Review of a nanobody designed against Peptidase M23B

The target is Peptidase M23B from the Parcubacteria group: MRKIGPFLTAISPHSHKGPFRWAIDFLVPDGTIVLAAENGKVIELKENSNKWGASPKFRDLLNFVTVQHKDGEYSQYCHLSKLSVSNAGLRIGSLVKKGQTIATVGKTGWTDRDHLHFIVFRGDADPKNSFGFKSLRVKFE

The starting nanobody, numbered sequentially rather than by an antibody scheme: QVQLVESGGGLVQPGRSLRLSCAASGYVSSTDAMAWYRQAPGKQRELVASIIGSVVTVYADSVKGRFTISRDNGKNTVYLQMNSLKPEDTAVYYCNVNGDDYWGQGTQVTVSS

A model of the two together, with the target as the first chain:
């Protein structure tokens, strides 16, 4: 187990691989407030699920939000509670500031524990790279 | 565990269009990444286009403006709309999920007069 600031983190072998290698699971309780990691624009979200389970059949029942940042970077926040992005006053197209509330953690999708799954990635069009996207290693202060 | 079935290839003249489909069996999430690759005879497999979710896309320079990747999240299907086809687009086209080392049989695209 690792710490980032006051948080415990974990790695999931089945989802933290390949282009998603640098994803971070923050082990925080359901209901924890999710803040935008950087200024950006909400470009995609799914928030209507309230279903979860420890089985792959729950993979597409995940709530998430994706925020587009400068310089072709994106952040994605997974395992969000139902409607929590809308309840924060946000929709696709909304601008957000670093540290702004964007959602709350909830059990949705393929999960067996309270956590936030977080990833920062950018596009990589080099045809010799494995997939066209790569996750970025993120430092927190 | 994910099975991939590509379709929609064929023989076409330069300047024409094709639309490829890939059906993924198994549980694919809307946050998974899906991609199209191609491999011409005697060459290495190369990335053509990738998509994360339904909106974040990347294209190889050789296909920008001509090809469009899209995704039907409700049916685990990714598409490649290929317009203005050129002979150099001739290849077997494969789809892939998350960069996993599992590949289907692919679909042949041949662009020739």
């Amino acid at each position: 187990m690792r710490k980032i600031g006051p948080f415990l983190t974990a790695i999931s072998p089945h989802s933290h691989k390949g282009p998603f290698r640098w994803a971070i699971d923050f082990l925080v309780p359901d209901g924890t407030i999710v803040l935008a990691a950087e200024n950006g624009k909400v470009i995609e979200l799914k928030e209507n699920s309230n279903k979860w389970g420890a089985s792959p059949k729950f993979r597409d029942l995940l709530n998430f939000v994706t925020v587009q940042h400068k310089d072709g970077e994106y952040s994605q926040y997974c395992h969000l509670s139902k409607l929590s992005v809308s309840n924060a006053g946000l929709r696709i197209g909304s601008l957000v500031k670093k540290g702004q509330t964007i959602a709350t953690v909830g059990k949705t999708g393929w999960t067996d524990r309270d956590h936030l799954h977080f990833i920062v990635f950018r596009g990589d069009a080099d045809p010799k790279n494995s997939f066209g996207f790569k996750s970025l290693r993120v430092k927190f202060e | 565990q994910v099975q991939l079935v590509e379709s929609g290839g064929g023989l076409v003249q330069p300047g024409r269009s094709l639309r490829l489909s890939c059906a993924a069996s198994g549980y694919v999430s809307s946050t998974d990444a899906m991609a199209w690759y191609r491999q011409a005879p005697g060459k290495q497999r190369e990335l053509v286009a990738s998509i994360i979710g339904s909106v974040v896309t990347v294209y190889a320079d050789s296909v920008k403006g001509r090809f469009t990747i899209s995704r039907d999240n409700g049916k685990n299907t990714v598409y490649l709309q290929m317009n203005s086809l050129k002979p150099e687009d001739t290849a077997v086209y494969y789809c892939n999920v998350n960069g996993d080392d599992y590949w289907g049989q692919g679909t042949q695209v041949t662009v020739s007069s």

All structures and outcomes here are computed predictions, plausible but untested by experiment.

The first design puts aspartate in place of the binder's Tyr27, which rests against the target's Pro56, Lys57 and Arg59. With this change, the predicted association deteriorates, and Tyr27 stays. The variant has no reliable pose, so lost ring packing is only a possible explanation.

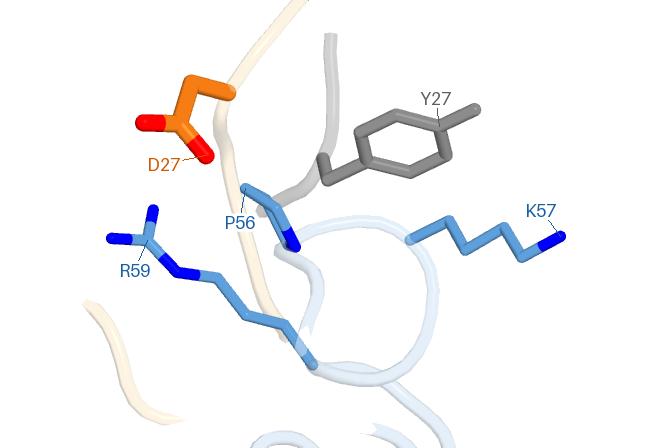
Aspartate in place of Tyr27 near target Pro56, Lys57 and Arg59, with the old side chain gray, the new one orange and target residues blue. The close-ups each come from a single predicted structure, whose polar contacts are dashed; the text counts only contacts that most of the models share.

The next design has isoleucine in place of Ala33, serine in place of Gly53 and asparagine in place of Val58. On the target, the alanine touches Phe20, the glycine grazes Glu44, and the valine covers Gly123, Ala125, Gly132 and Phe133. Together the changes push predicted binding downward and are dropped. The binder shifts, gaining hydrogen bonds to target Glu44 and Asp124 while its positions 50, 52 and 58 lose Phe133. That loss may be the cost, though no single change can be blamed.

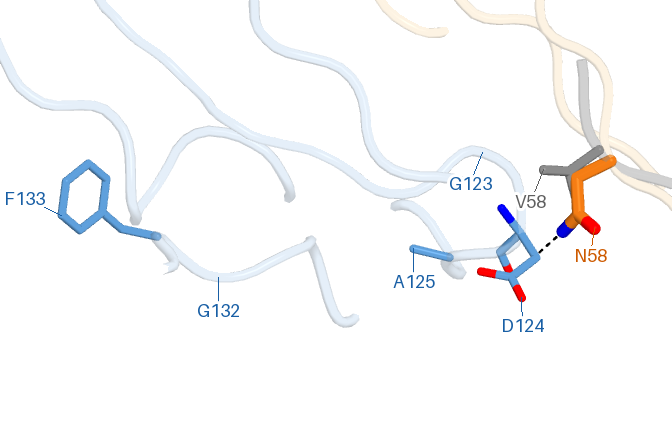
Asparagine in place of Val58, near target Gly123, Asp124 and Phe133.

Another design uses tryptophan in place of Ser54, isoleucine in place of Val56 and tyrosine in place of Asn98. The serine's backbone hydrogen-bonds to target Glu44, the valine touches Tyr74 and Phe133, and the asparagine touches Phe20. The predicted verdict is an improved binder, which becomes the best design so far. The tryptophan reaches target Phe64, and the isoleucine adds Ile43, Glu44 and Phe121. The tyrosine adds Pro19 and Phe131 and hydrogen-bonds to the backbone of Lys17 and Gly18. Together they probably bury more nonpolar surface.

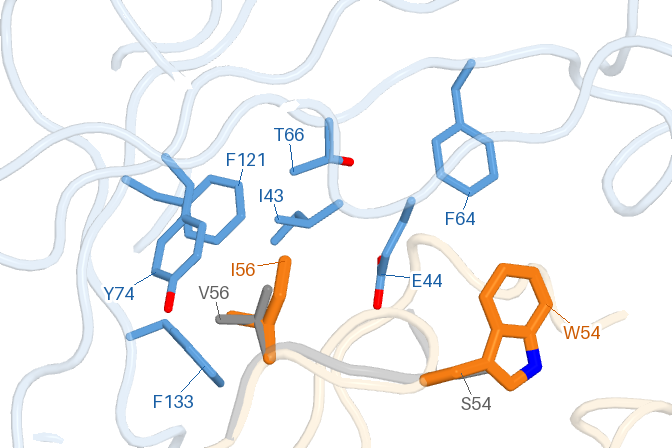
Isoleucine in place of Val56 and tryptophan in place of Ser54, near target Glu44, Phe64 and Phe121.

Arginine then goes in place of the binder's Tyr59, which only brushes target Ala125. Predicted affinity comes out even with the best design so far, and Tyr59 stays. Arginine makes just as little contact, suggesting a peripheral position.

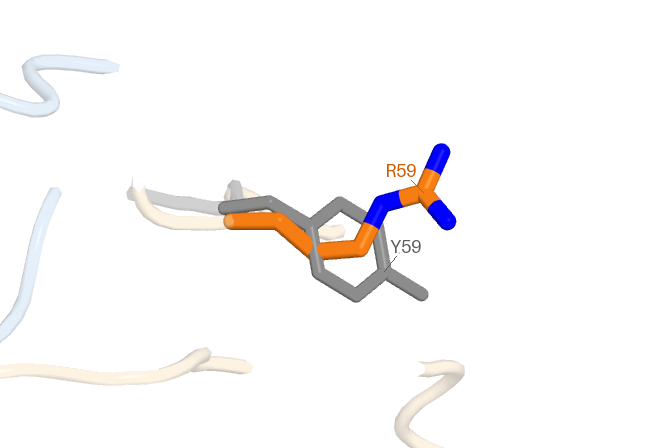
Arginine in place of Tyr59, with no target residue close enough to draw.

Next comes asparagine in place of Val55, which lies against target Glu44 and bonds to it through the backbone. This variant is predicted to bind about as tightly as the best design so far and is not kept. It adds a hydrogen bond to Glu44, which may only repay the cost of taking polar groups out of water.

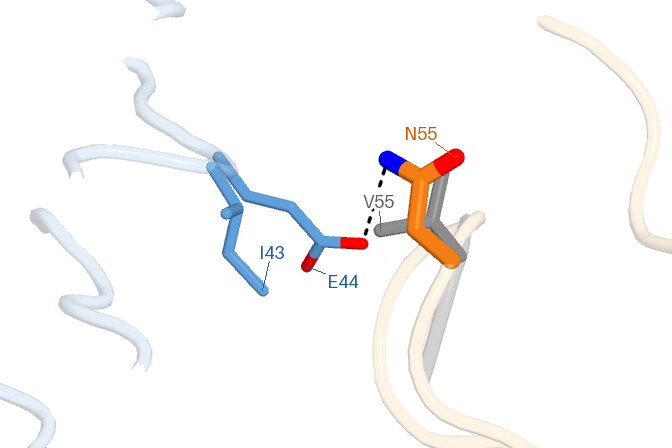
Asparagine in place of Val55, beside target Ile43 and Glu44.

The following design has aspartate in place of Thr31, which touches target Phe64 and Gln76, and leucine in place of Gly53, near target Glu44. The pair seems to hurt predicted binding badly and is discarded. No trustworthy pose emerges. A charge against Phe64 or crowding where glycine sat could be responsible.

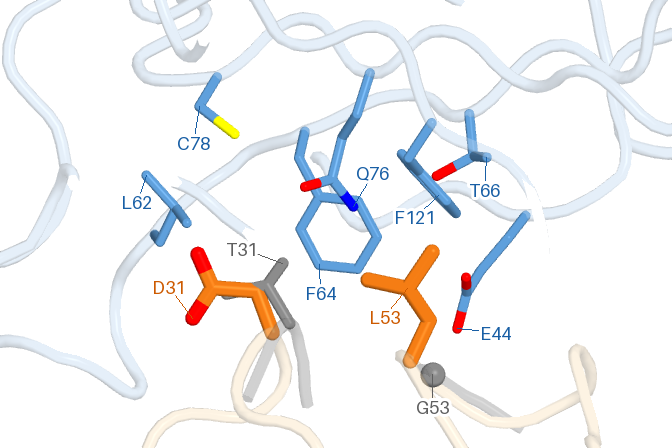
Aspartate in place of Thr31 and leucine in place of Gly53, near target Glu44, Phe64 and Gln76.

Arginine in place of Tyr59 returns, alongside aspartate in place of Asn96 and tryptophan in place of Tyr98. The first two positions skim target Ala125 and Phe131 respectively, while the third covers Pro19, Phe20 and Phe131. With these changes, the modelled association holds, and none is kept. The aspartate meets target Phe131, and the tryptophan adds packing on Ser15 and Lys17 but lacks the bond to Gly18. Gains and losses may cancel.

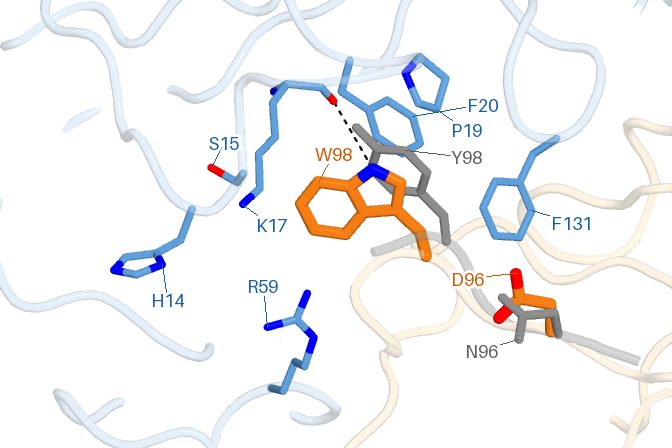
Tryptophan in place of Tyr98 and aspartate in place of Asn96, near target Lys17, Phe20 and Phe131.

Another design places tryptophan in place of Ile52, which sits among target Phe20, Phe121 and Phe133, and leucine in place of Val58, over target Gly123, Ala125, Gly132 and Phe133. The pair pushes predicted binding downward and is dropped. The tryptophan gains target Pro19 and Ile119, but the leucine loses Ala125 and Phe133, and binder Ala33 leaves Phe20. The added bulk may disturb an already close fit.

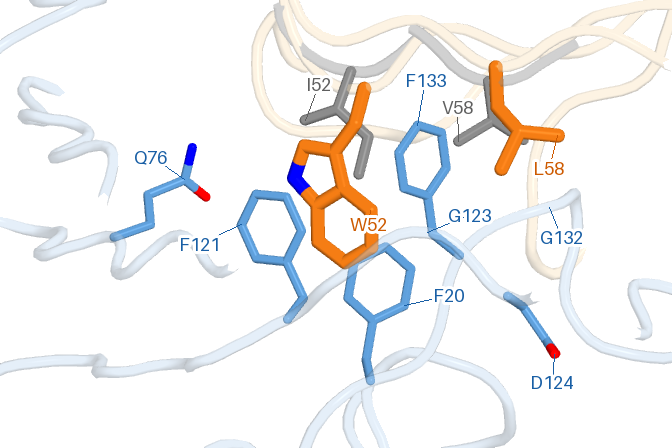
Tryptophan in place of Ile52 and leucine in place of Val58, near target Phe20, Phe121 and Phe133.

Glutamate in place of Trp54, which touches target Phe64 and Glu44, is then paired with asparagine in place of Val58, on the target's Gly123 and Phe133 patch. The predicted verdict is an impaired binder, and neither change is kept. The glutamate gives up Phe64 and sits near the like charge of Glu44, probably repelling it. The asparagine trades packing on target Gly123 and Ala125 for backbone hydrogen bonds, which may also contribute.

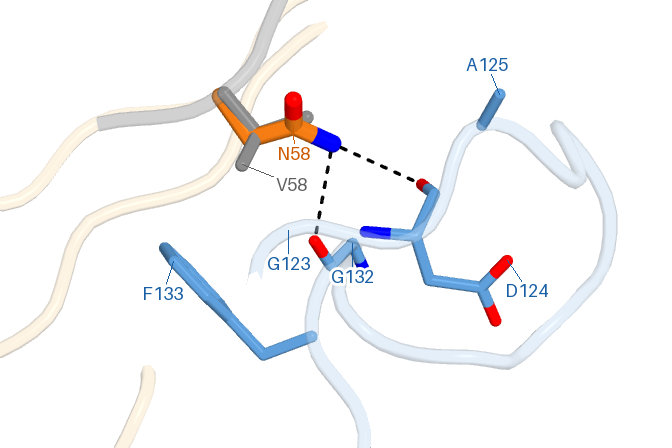
Asparagine in place of Val58, near target Asp124, Gly132 and Phe133.

Next are tryptophan in place of Tyr27, against target Pro56, Lys57 and Arg59, and asparagine in place of Tyr98, against target Pro19, Phe20 and Phe131. Computed affinity comes out even, so both tyrosines stay. The tryptophan preserves the old packing, while the asparagine retains only Phe20. New hydrogen bonds from binder positions 27, 29 and 30 to target Arg59 and Asp60 may offset that loss.

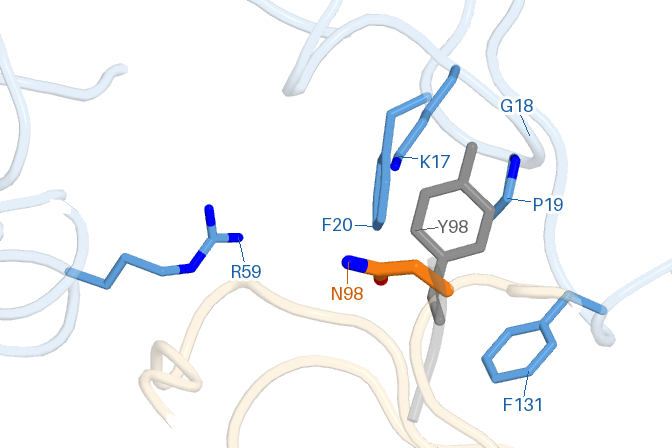
Asparagine in place of Tyr98, near target Pro19, Phe20 and Phe131.

Valine then goes in place of Thr31, which touches target Phe64 and Gln76. This variant is predicted to bind more tightly and becomes the best design so far. Valine keeps both contacts and adds target Leu62, while binder Ala33, Tyr37 and Leu47 settle onto target Phe131. Exchanging a hydroxyl for a methyl at nearly the same size probably suits this largely nonpolar spot.

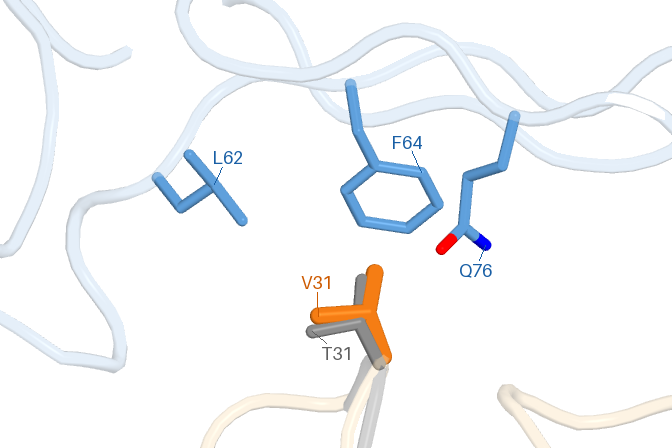
Valine in place of Thr31, beside target Leu62, Phe64 and Gln76.

The next design has phenylalanine in place of Ser29, arginine in place of Ile52 and alanine in place of Val58. On the target, the serine touches Arg59, the isoleucine meets Phe20, Phe121 and Phe133, and the valine covers the Gly123 patch. The combination seems to hurt predicted binding severely and is discarded. The phenylalanine adds target Asp60, and the alanine keeps only Phe133. The arginine bonds to target Gln76 but brings a charge among the aromatic rings, a plausible penalty alongside the lost packing.

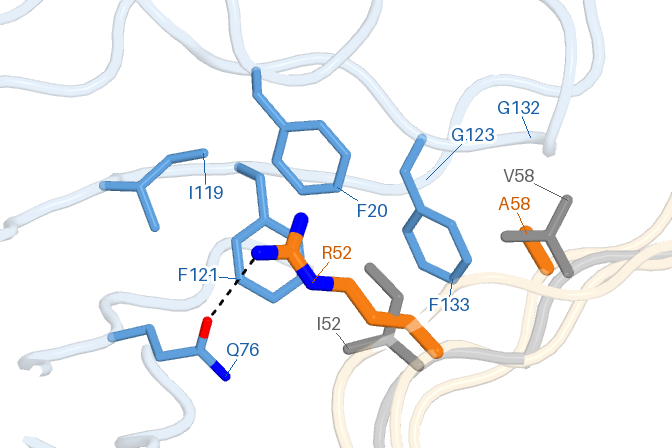
Arginine in place of Ile52 and alanine in place of Val58, near target Gln76, Phe121 and Phe133.

Another combines aspartate in place of Ser29, leucine in place of Asp32 and phenylalanine in place of Ser50. Ser29 touches target Arg59, Asp32 forms a salt bridge with it, and Ser50 bonds to the target's Phe131 backbone beside Phe133. With these changes, the predicted association deteriorates sharply, and none is kept. The pose is too uncertain to read, but leucine cannot form the salt bridge, nor phenylalanine the side-chain hydrogen bond.

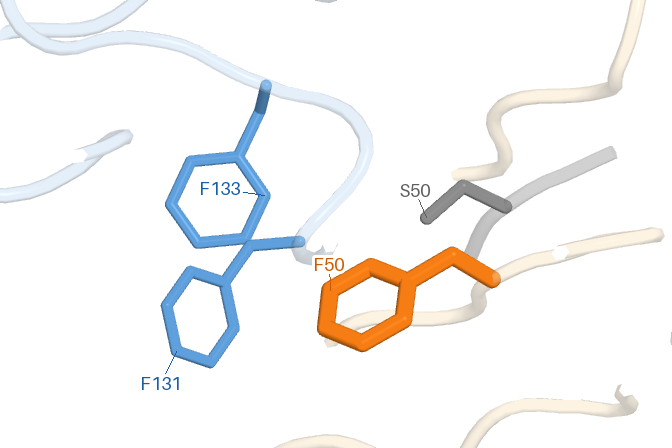
Phenylalanine in place of Ser50, beside target Phe131 and Phe133.

Isoleucine in place of Ala33 now comes with glycine in place of Asn96. Both old residues touch target Phe131. The pair pushes predicted binding upward and joins the best design so far. The isoleucine spans target Pro19, Phe20, Phe131 and Phe133, while the glycine scarcely reaches Phe131. Fuller packing is a likely reason, perhaps with glycine making room. The same isoleucine appears in an earlier losing design, so its surroundings seem to matter.

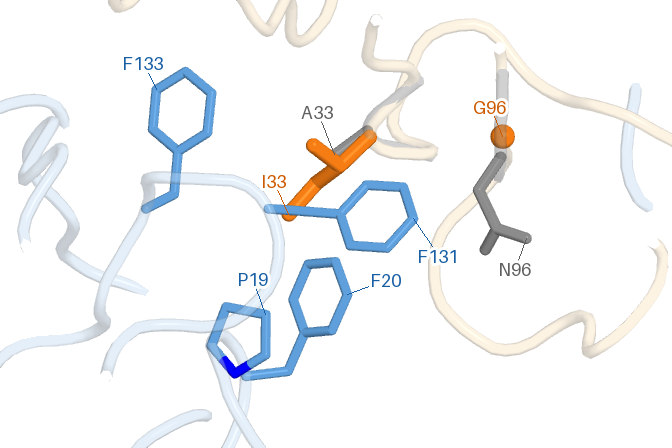
Isoleucine in place of Ala33 and glycine in place of Asn96, near target Pro19, Phe20, Phe131 and Phe133.

Phenylalanine then goes in place of Ile33, among target Pro19, Phe20, Phe131 and Phe133. Predicted affinity comes out behind the best design so far, and Ile33 stays. The ring misses Pro19, binder Ala35 loses target Phe131, and binder Tyr37 moves its hydrogen bond to target Ser130. A flat ring probably fits here less well than a branched chain.

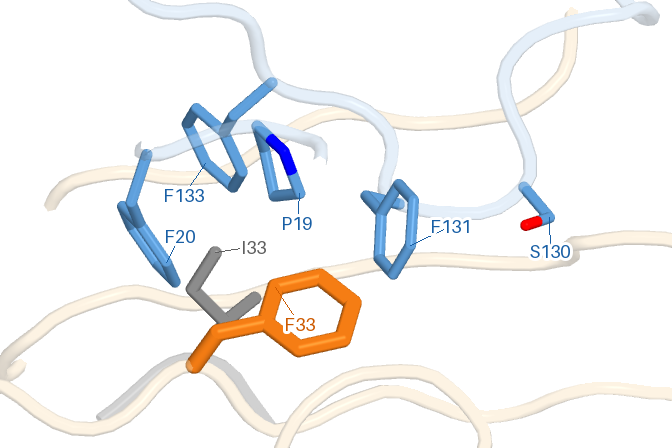
Phenylalanine in place of Ile33, near target Pro19, Phe20 and Phe131.

The best design overall carries Val31, Ile33, Trp54, Ile56, Gly96 and Tyr98: QVQLVESGGGLVQPGRSLRLSCAASGYVSSVDIMAWYRQAPGKQRELVASIIGWVITVYADSVKGRFTISRDNGKNTVYLQMNSLKPEDTAVYYCGVYGDDYWGQGTQVTVSS

It is predicted to bind far better than the start, with moderate confidence in its modelled interface.

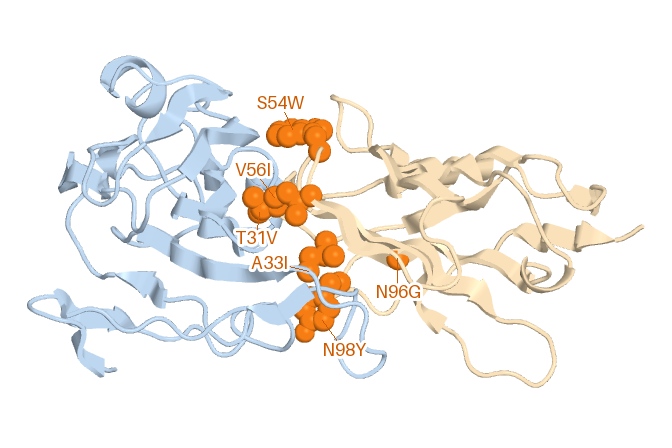
The final complex, with the target pale blue, the binder pale orange and side chains that differ from the start as orange spheres.

The predictions favor closely fitted nonpolar side chains over this target's phenylalanines. The clearest evidence, from single changes, supports binder Val31 against target Leu62 and Phe64, Ile33 rather than a ring against target Phe20 and Phe131, and Tyr27 rather than aspartate along target Pro56, Lys57 and Arg59. Binder Trp54, Ile56 and Tyr98 are favored as a group, and Gly96 together with Ile33.

The predictions also favor keeping the binder's Ile52 and Val58 on target Phe133, its Asp32 salt bridge and its Ser50 hydrogen bond, although these are changed only in combinations. Binder positions 55 and 59 tolerate the polar replacements tried. The model appears to disfavor charges among the target's aromatic rings, an acid beside target Glu44, extra bulk where the fit is already close, and hydrogen bonds gained at the expense of packing.